A phenylalanine near the end of the target chain lies against two helices of a 90-residue minibinder. The target is a putative zinc- or iron-chelating domain-containing protein from Treponema, or possibly one domain of it.

Target sequence: MSCGIDEILLRLKGTREYEILSGIKEIYYSLEKCQNEWYARTEFTCPAGCGKCCHNFEPDLSEAEALYLAAWLLQNQTDKAYSIADGTFTYSPERTCILFDNENSYHCTCYNGRAFICRLFGGSCVKDKNGFPCWRPCKFYPDSRLASHKPPIFHREYDMEETMQLFGTLPPVMSDVTAQALGFTPENEKTEPLRKILPEKIRLLVTILSFLESTPA

Starting binder: SKYKKYLKKKLIKFKKKLVKLLEKEYKKEKSKKKKKILKIQIDFLKKMKVRQETLYYMFKGDMRRYYGEGDETTAEDLIFFVENDYEFNV

Computed backbone of the complex, before any changes:
């Protein structure tokens, strides 16, 4: 199963969107490496089919995140991408993410295209008031599983020193990752709801690809 | 920034011409798939904030379509075209 954006990315060569997509692809790759080390050391991985962080939650996306998800959909779920772009895709009336499906084995129907918060929920640091990384277990992680760790882990904030002592590593720092992504779109540092920005970015990519791939008459 | 404002007005005019061309193609197109793509493009262009770089890619595609010259078309060529109000023969 194709899980990337490389086909769409190649077709966008020479554009602003190519540069943004290349950059965030590298960030997602680096995140995956860092998270794999974190999960290997801590064993606090997301249970298969959990989906709790997507329930009643839809992320706001930066432009770079939205472009990546748009490219991912265009490559891997083309018909869905078009239906989102032309407004015929049926949205849930609730606050649950429009890409969530209770019947999907991963619940997220676009798992490998996920935004930062979706990738990093419960597996990241935030910065404390002094600018140092701190970590908190995913709020949906069972107390009994945390307590079975040696030493026991609780649902509280652990500072950088505590986290390093416990596990020998840190998970990615969310603000550092998002700051890098915003650096690709310095003229647009805002985030917008997924259901608002994603159709716009799909329409943009469809339009650019159509024109770049025009043939002589 | 009088020039910047002037150029923006020329780019808006160019965008409007492109929308009209796509709308004409939409009426002629018989393929349901191609009509859907055209509708997406038209809706995008009508709502988009005018950006020279984005319009340049569209201009480049038109030059390829009509003259076979898209690969050699530059951003300066777009500026020349819009400043002179050149008409496309589409």
């Amino acid at each position: 199963m194709s899980c990337g954006i490389d086909e769409i990315l190649l077709r966008l060569k020479g554009t602003r969107e190519y540069e943004i997509l290349s950059g965030i692809k590298e960030i997602y790759y680096s995140l995956e490496k860092c998270q794999n080390e974190w999960y290997a050391r801590t064993e606090f991985t997301c249970p298969a089919g959990c989906g709790k962080c997507c329930h009643n939650f839809e992320p706001d996306l930066s432009e770079a995140e939205a472009l990546y998800l748009a490219a991912w959909l265009l490559q891997n779920q083309t018909d869905k991408a078009y239906s989102i772009a032309d407004g015929t895709f049926t949205y849930s009336p609730e606050r649950t993410c429009i890409l969530f499906d209770n019947e999907n084995s991963y619940h997220c129907t676009c798992y490998n295209g996920r935004a930062f918060i979706c990738r990093l929920f419960g597996g990241s640091c935030v910065k404390d008031k002094n600018g140092f990384p701190c970590w908190r277990p995913c709020k949906f992680y069972p107390d009994s599983r945390l307590a079975s760790h040696k030493p026991p882990i609780f649902h509280r904030e652990y500072d950088m020193e505590e986290t390093m002592q416990l596990f020998g590593t840190l998970p990615p720092v969310m603000s550092d990752v998002t700051a890098q992504a915003l650096g690709f779109t310095p003229e647009n540092e805002k985030t917008e709801p997924l259901r608002k920005i994603l159709p716009e970015k799909i329409r943009l990519l469809v339009t650019i690809l159509s024109f770049l791939e025009s043939t002589p008459a | 920034s009088k020039y910047k404002k002037y150029l923006k007005k020329k780019l808006i005019k160019f965008k409007k011409k492109l929308v009209k061309l796509l709308e004409k193609e939409y009426k002629k197109e018989k393929s349901k798939k191609k009509k859907k793509i055209l509708k997406i493009q038209i809706d995008f262009l009508k709502k988009m904030k005018v950006r020279q770089e984005t319009l340049y890619y569209m201009f480049k595609g038109d030059m390829r379509r009509y003259y076979g010259e898209g690969d050699e078309t530059t951003a300066e060529d777009l500026i020349f075209f819009v400043e002179n109000d050149y008409e496309f023969n589409v």

The structures and binding outcomes here are all predictions, with no experimental measurement behind them.

That phenylalanine, target F211, meets binder L18 and L22 from helix 1 and M58 from helix 3. Binder helix 2 covers the helical surface around target Y82, R203 and T207, while helix 3 also reaches target R16 and the tail from S214 to A217. Each candidate is built on, and compared with, the best design so far, called the parent.

The first candidate combines R51Q and E53L, and is predicted to bind less strongly than the parent. In the parent, loop residue R51 sits near the like charge of target R16, and E53 of helix 3 rests against that arginine. Both binder charges are removed, but the candidate cannot be placed reliably, and neither substitution can be blamed alone.

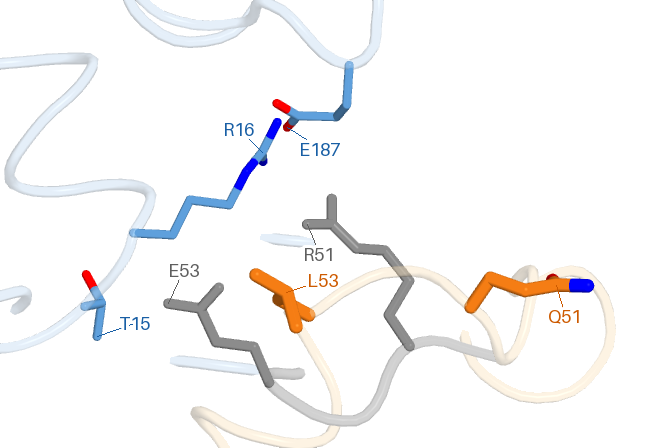
R51Q and E53L near target T15, R16 and E187, with old side chains gray, new ones orange and target residues blue. Only one of the repeated predictions is pictured each time, with dashes for its possible hydrogen bonds; some don't hold up in repeat predictions, and the text doesn't count them.

The R65M candidate is expected to bind far less strongly. Binder R65, in helix 3, lies against target S214 and shares a backbone hydrogen bond with A217. Methionine could form the same backbone bond, so the lost charge or polar tip may matter, although its position is uncertain.

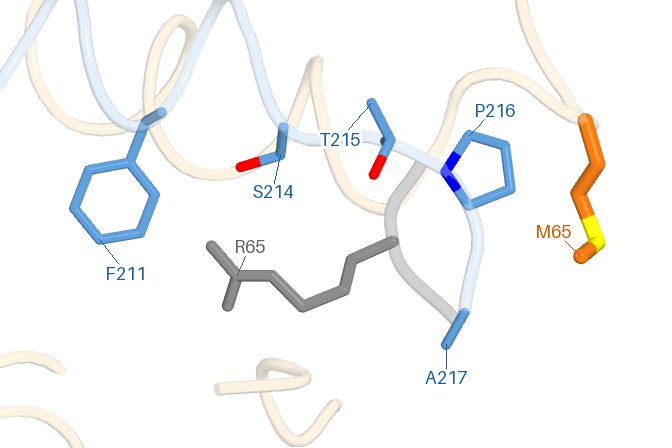
R65M laid onto the parent's pose, with target F211 and S214 to A217.

Predicted consequence of L18F with G68Y: weakened binding. Binder L18 touches target F211, whereas G68 sits in a loop without a lasting contact. Both substitutions add aromatic bulk, but no dependable complex emerges to show which is unwelcome.

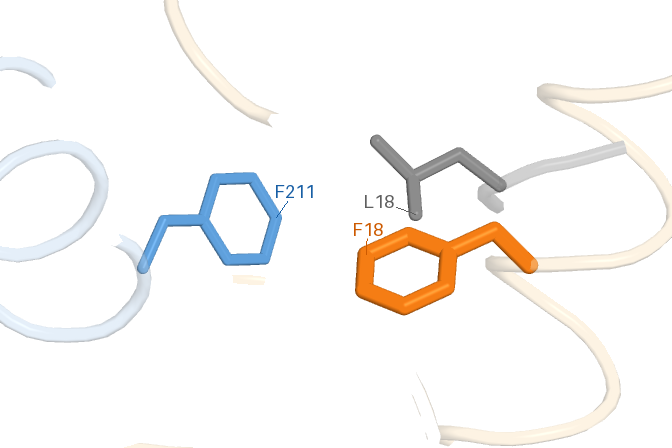
L18F beside target F211.

I40L may, by the calculation, leave the binder far less potent at binding the target. I40 of helix 2 nestles among target Y82, A85, R203 and V206. Leucine is similarly hydrophobic but branches one carbon farther out. The candidate has no settled placement, so contacts do not explain the large loss.

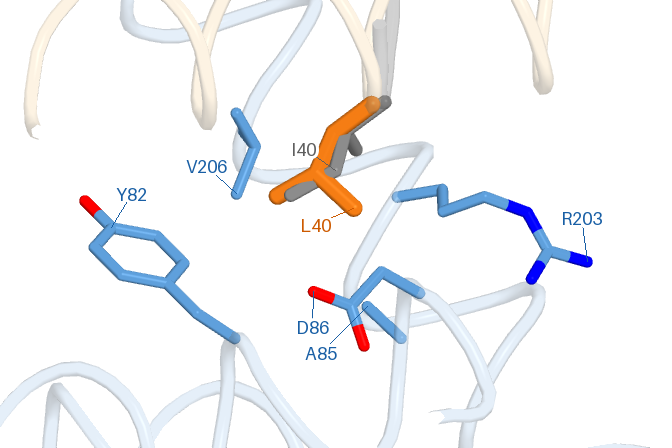
I40L among target Y82, A85, D86, R203 and V206.

Per the model, R51A with E53F probably impairs recognition of the target severely. Two charged binder residues beside target R16 become nonpolar, and the binding geometry is unresolved. This patch may prefer polar partners, though the two effects cannot be separated.

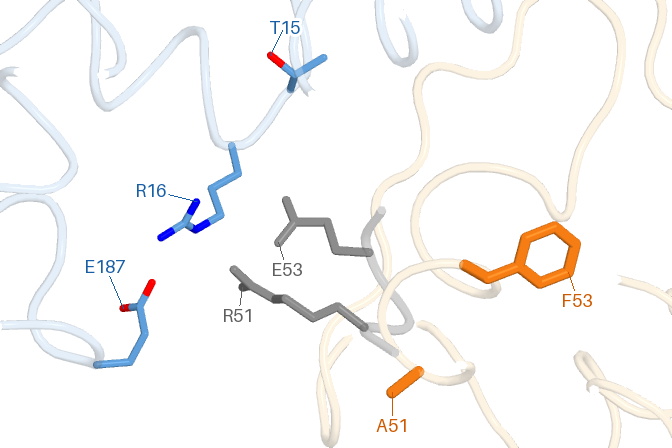
R51A and E53F near target T15, R16 and E187.

For F44D with R65F, the prediction is a large regression from the parent. Binder F44, in helix 2, covers target R203, L204 and T207, while R65 meets the tail. No trustworthy pose results. A carboxylate on that largely nonpolar patch could be costly, as could a ring in place of the arginine.

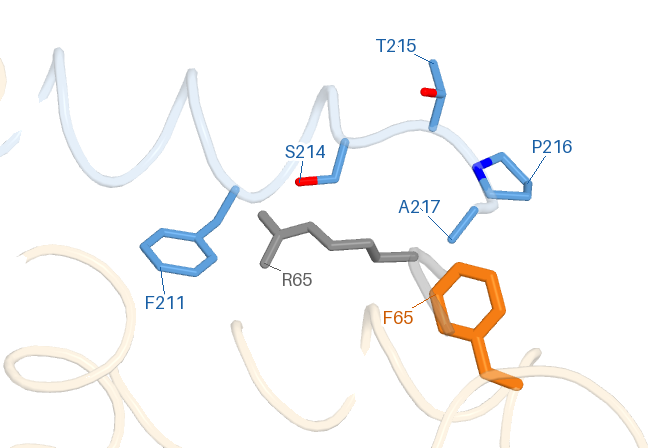
R65F laid onto the parent's pose, with target F211 and S214 to A217.

Assessed for binding, the F44I candidate is computed to hold the target far less strongly than the parent. Its placement is unclear, but isoleucine is shorter than phenylalanine and has no flat face to spread over target R203, L204 and T207. Hydrophobicity alone seems insufficient here.

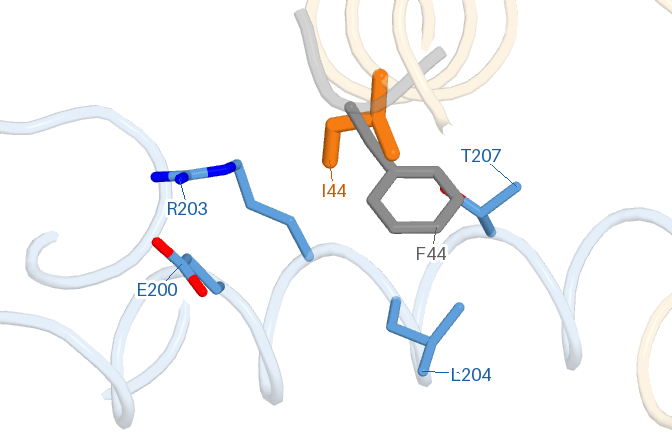
F44I facing target E200, R203, L204 and T207.

The Y57E candidate probably binds far less strongly, as modelled. Binder Y57, in helix 3, leans on target T15 and hydrogen-bonds to the backbone of R16. The new contacts cannot be read with confidence, but glutamate lacks both the ring and the hydroxyl that plausibly suit this loop.

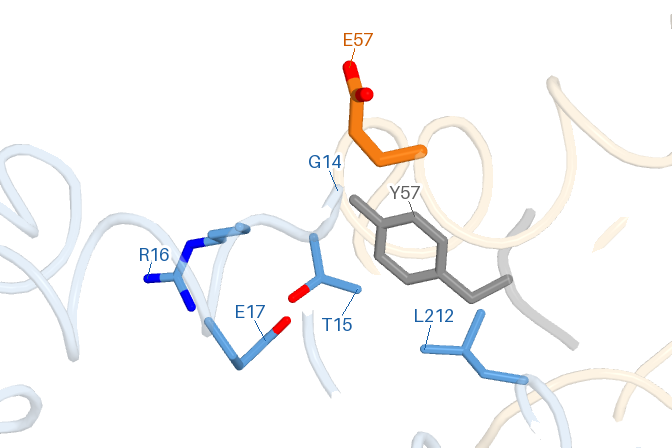
Y57E laid onto the parent's pose, with target G14 to E17 and L212.

Computed consequence of K36R: greatly strengthened binding. In helix 2, both lysine and arginine rest on target Y82 and form a salt bridge with D86. Since the partners are unchanged, the reason is an inference: the flat guanidinium group may fit the ring and the carboxylate better. This candidate becomes the parent.

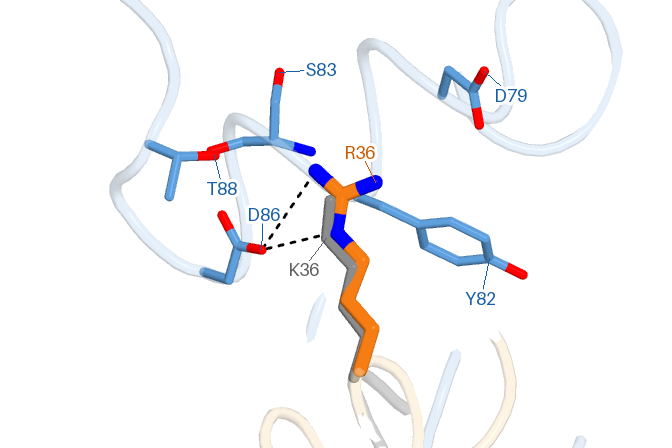
K36R with target D79, Y82, S83, D86 and T88.

R64M may render the binder far less potent in predicted binding. R64 of helix 3 hydrogen-bonds to the backbone of target L212 and S214 and touches P216. Methionine, whose side chain has no hydrogen-bond donor, keeps no stable contact. Binder R65 also loses its bond to target A217, and Y57 replaces E53 in packing against target R16.

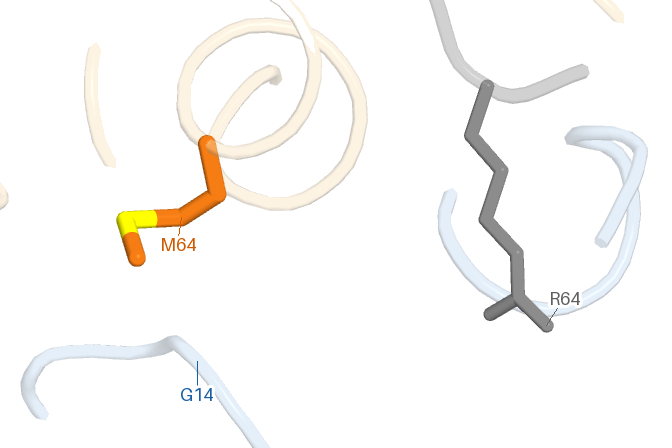
R64M, with the old binder laid onto the new pose and target G14 drawn.

In the model, F44Y probably impairs recognition of the target. Tyrosine covers target R203, L204 and T207 just as phenylalanine does, so the contacts leave the loss unexplained. The added hydroxyl may be awkward to bury.

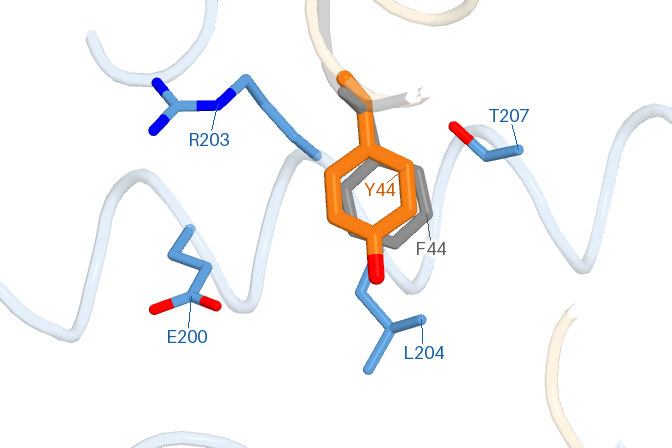
F44Y facing target E200, R203, L204 and T207.

R65V registers as a large predicted regression from the parent. Valine touches target P216 but gives up the S214 contact and the backbone bond to A217. Farther away, binder L22 leaves target F211, and binder Q41 loses its hydrogen bond to target S210. A short, branched residue at the tail may therefore unsettle the wider interface.

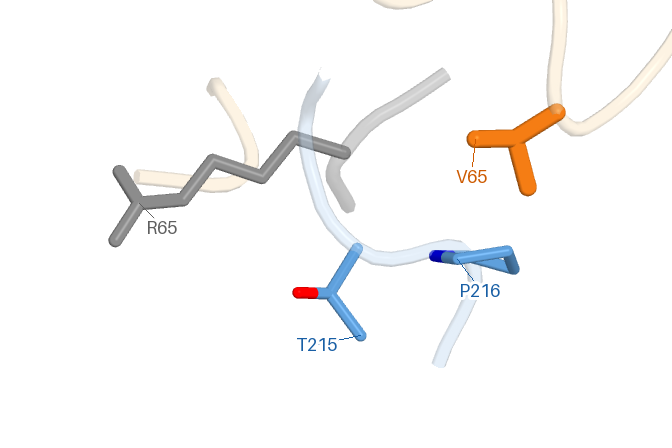
R65V, with the old binder laid onto the new pose and target T215 and P216 drawn.

With Q41N and R65K together, the candidate is predicted to bind more strongly than the parent. In helix 2, the shorter asparagine keeps glutamine's contact with target T207 and hydrogen bond to S210, and adds a hydrogen bond to T207. Lysine retains the positive charge, the target S214 contact and the A217 backbone bond, and also reaches T215. Binder I37 parts from target Y82. Neither substitution can take sole credit, and both carry forward.

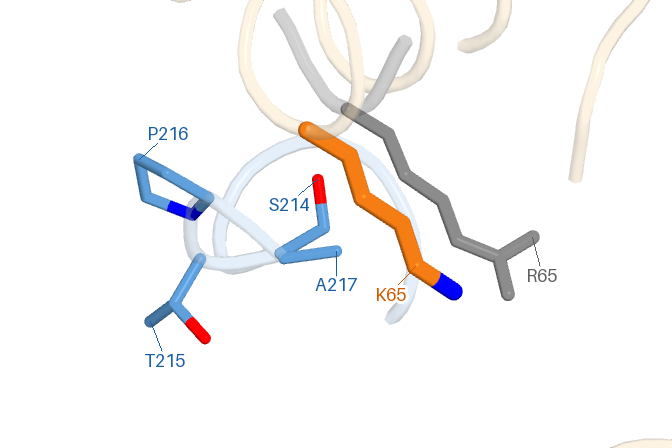
R65K along target S214, T215, P216 and A217.

The R36K candidate is expected to bind less strongly. Lysine still meets target Y82 and pairs with D86, now packing against it too. Binder I37 regains target Y82, while binder E53 loses a salt bridge to target R16. The local contacts hardly explain the drop, but the preference for arginine now holds in two backgrounds.

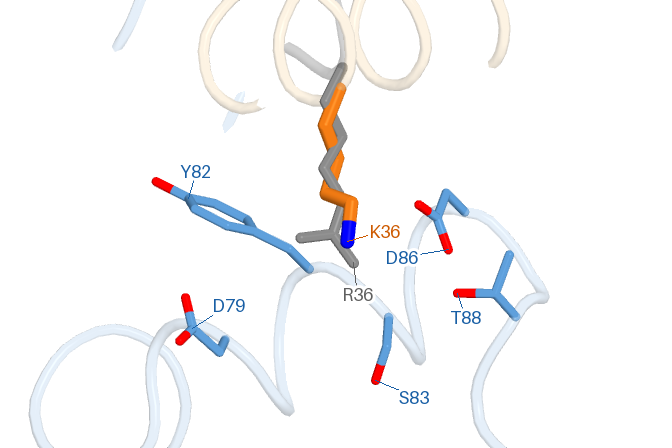
R36K with target D79, Y82, S83, D86 and T88.

Modelled consequence of R51Q alone: weakened binding. In this parent, R51 lies against target R16 despite their like charges and forms a salt bridge with E187. Glutamine holds neither. Binder E53 and Y57 also lose interactions with R16, and new contacts with target Y82, G14 and F211 apparently fail to compensate. Removing a seeming repulsion can cost the useful contacts around it.

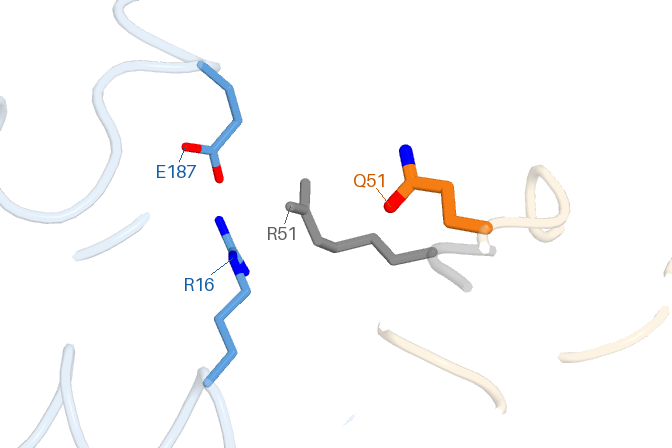
R51Q near target R16 and E187.

R64L may make the binder less potent at binding the target, according to the prediction. Leucine cannot reproduce arginine's hydrogen bond to the target L212 backbone and finds no lasting partner. The salt bridges from binder R51 and E53 to target E187 and R16 also disappear. As with methionine, the missing donor is a plausible cause.

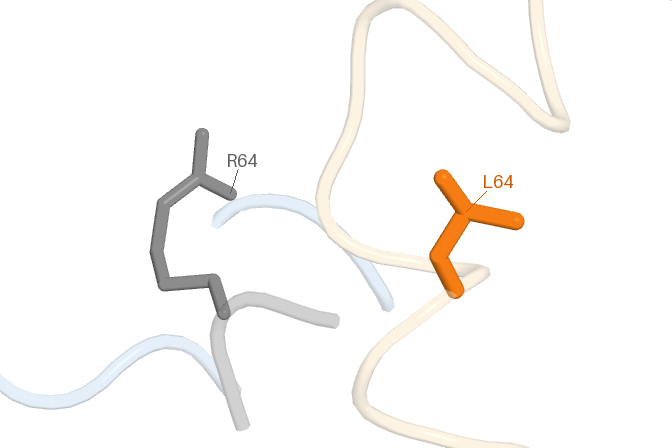
R64L, with the old binder laid onto the new pose and no target residue near enough to draw.

Per the model, M48D probably enhances recognition of the target. This binder loop methionine touches target E200. Aspartate keeps that contact and adds a salt bridge to R203, which seems to outweigh the repulsion from E200. Binder T54 gains contact with target L204, while binder E53 lets go of target R16. The candidate becomes the parent.

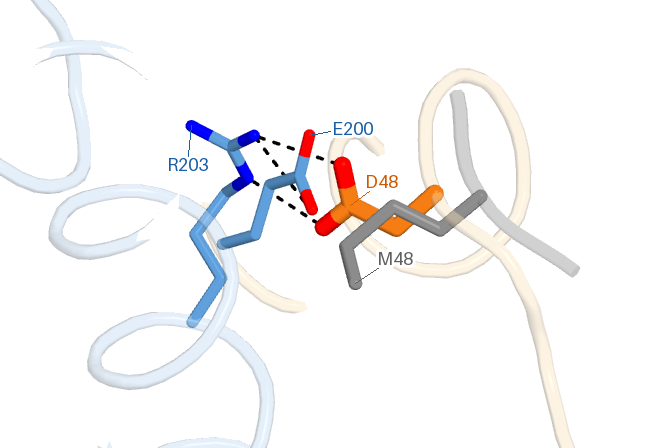
M48D beside target E200 and R203.

For I40L on this parent, the computed result is essentially no change in binding. Leucine keeps isoleucine's contacts with target Y82, A85, R203 and V206 and adds D86. The same substitution fares very badly in the starting binder, so tolerance appears to depend on the surrounding interface. The parent keeps I40.

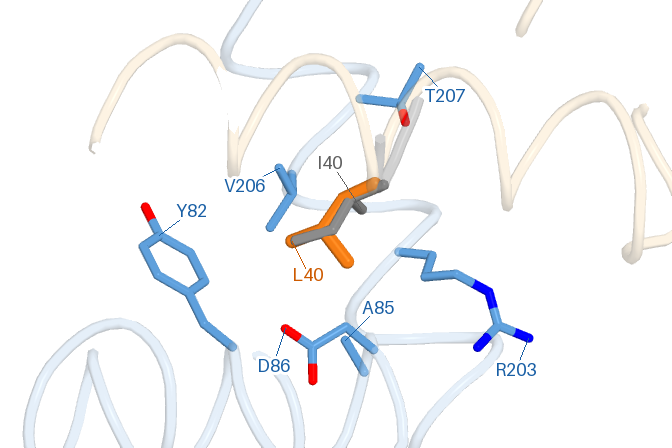
I40L among target Y82, A85, D86, R203, V206 and T207.

The best design overall carries K36R, Q41N, M48D and R65K. It is predicted to bind far better than the start, and its interface is modelled with confidence.

Final binder: SKYKKYLKKKLIKFKKKLVKLLEKEYKKEKSKKKKRILKINIDFLKKDKVRQETLYYMFKGDMRKYYGEGDETTAEDLIFFVENDYEFNV

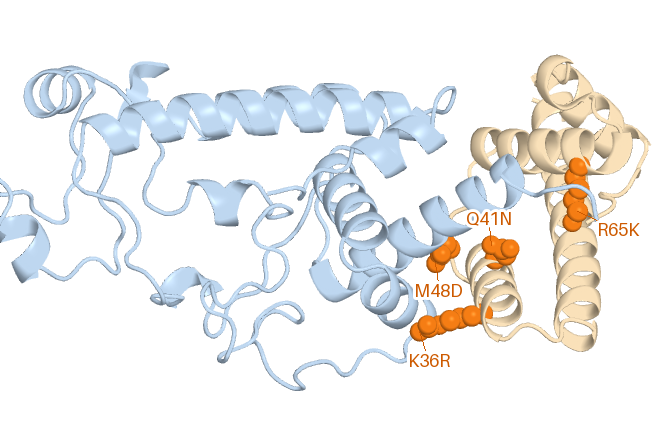
The final complex, with the target pale blue, the binder pale orange and side chains that differ from the start as orange spheres.

Along binder helix 2, the predictions favor arginine at 36 for target Y82 and D86, a branched hydrophobic residue at 40, with isoleucine the safer choice, and phenylalanine at 44 over target R203, L204 and T207. In the following loop, they favor aspartate at 48 beside target R203 and arginine at 51 near target R16. Asparagine at 41, bonding to target T207 and S210, is favored jointly with lysine at 65 along the tail. Tyrosine at 57 and arginine at 64 supply hydrogen bonds to the target backbone, while binder L22, M58 and F88, never varied, give target F211 a hydrophobic surround. The predictions argue against nonpolar residues at 64 or 65, glutamate at 57, removing the charge at 51, and replacing F44 even with its close relative tyrosine.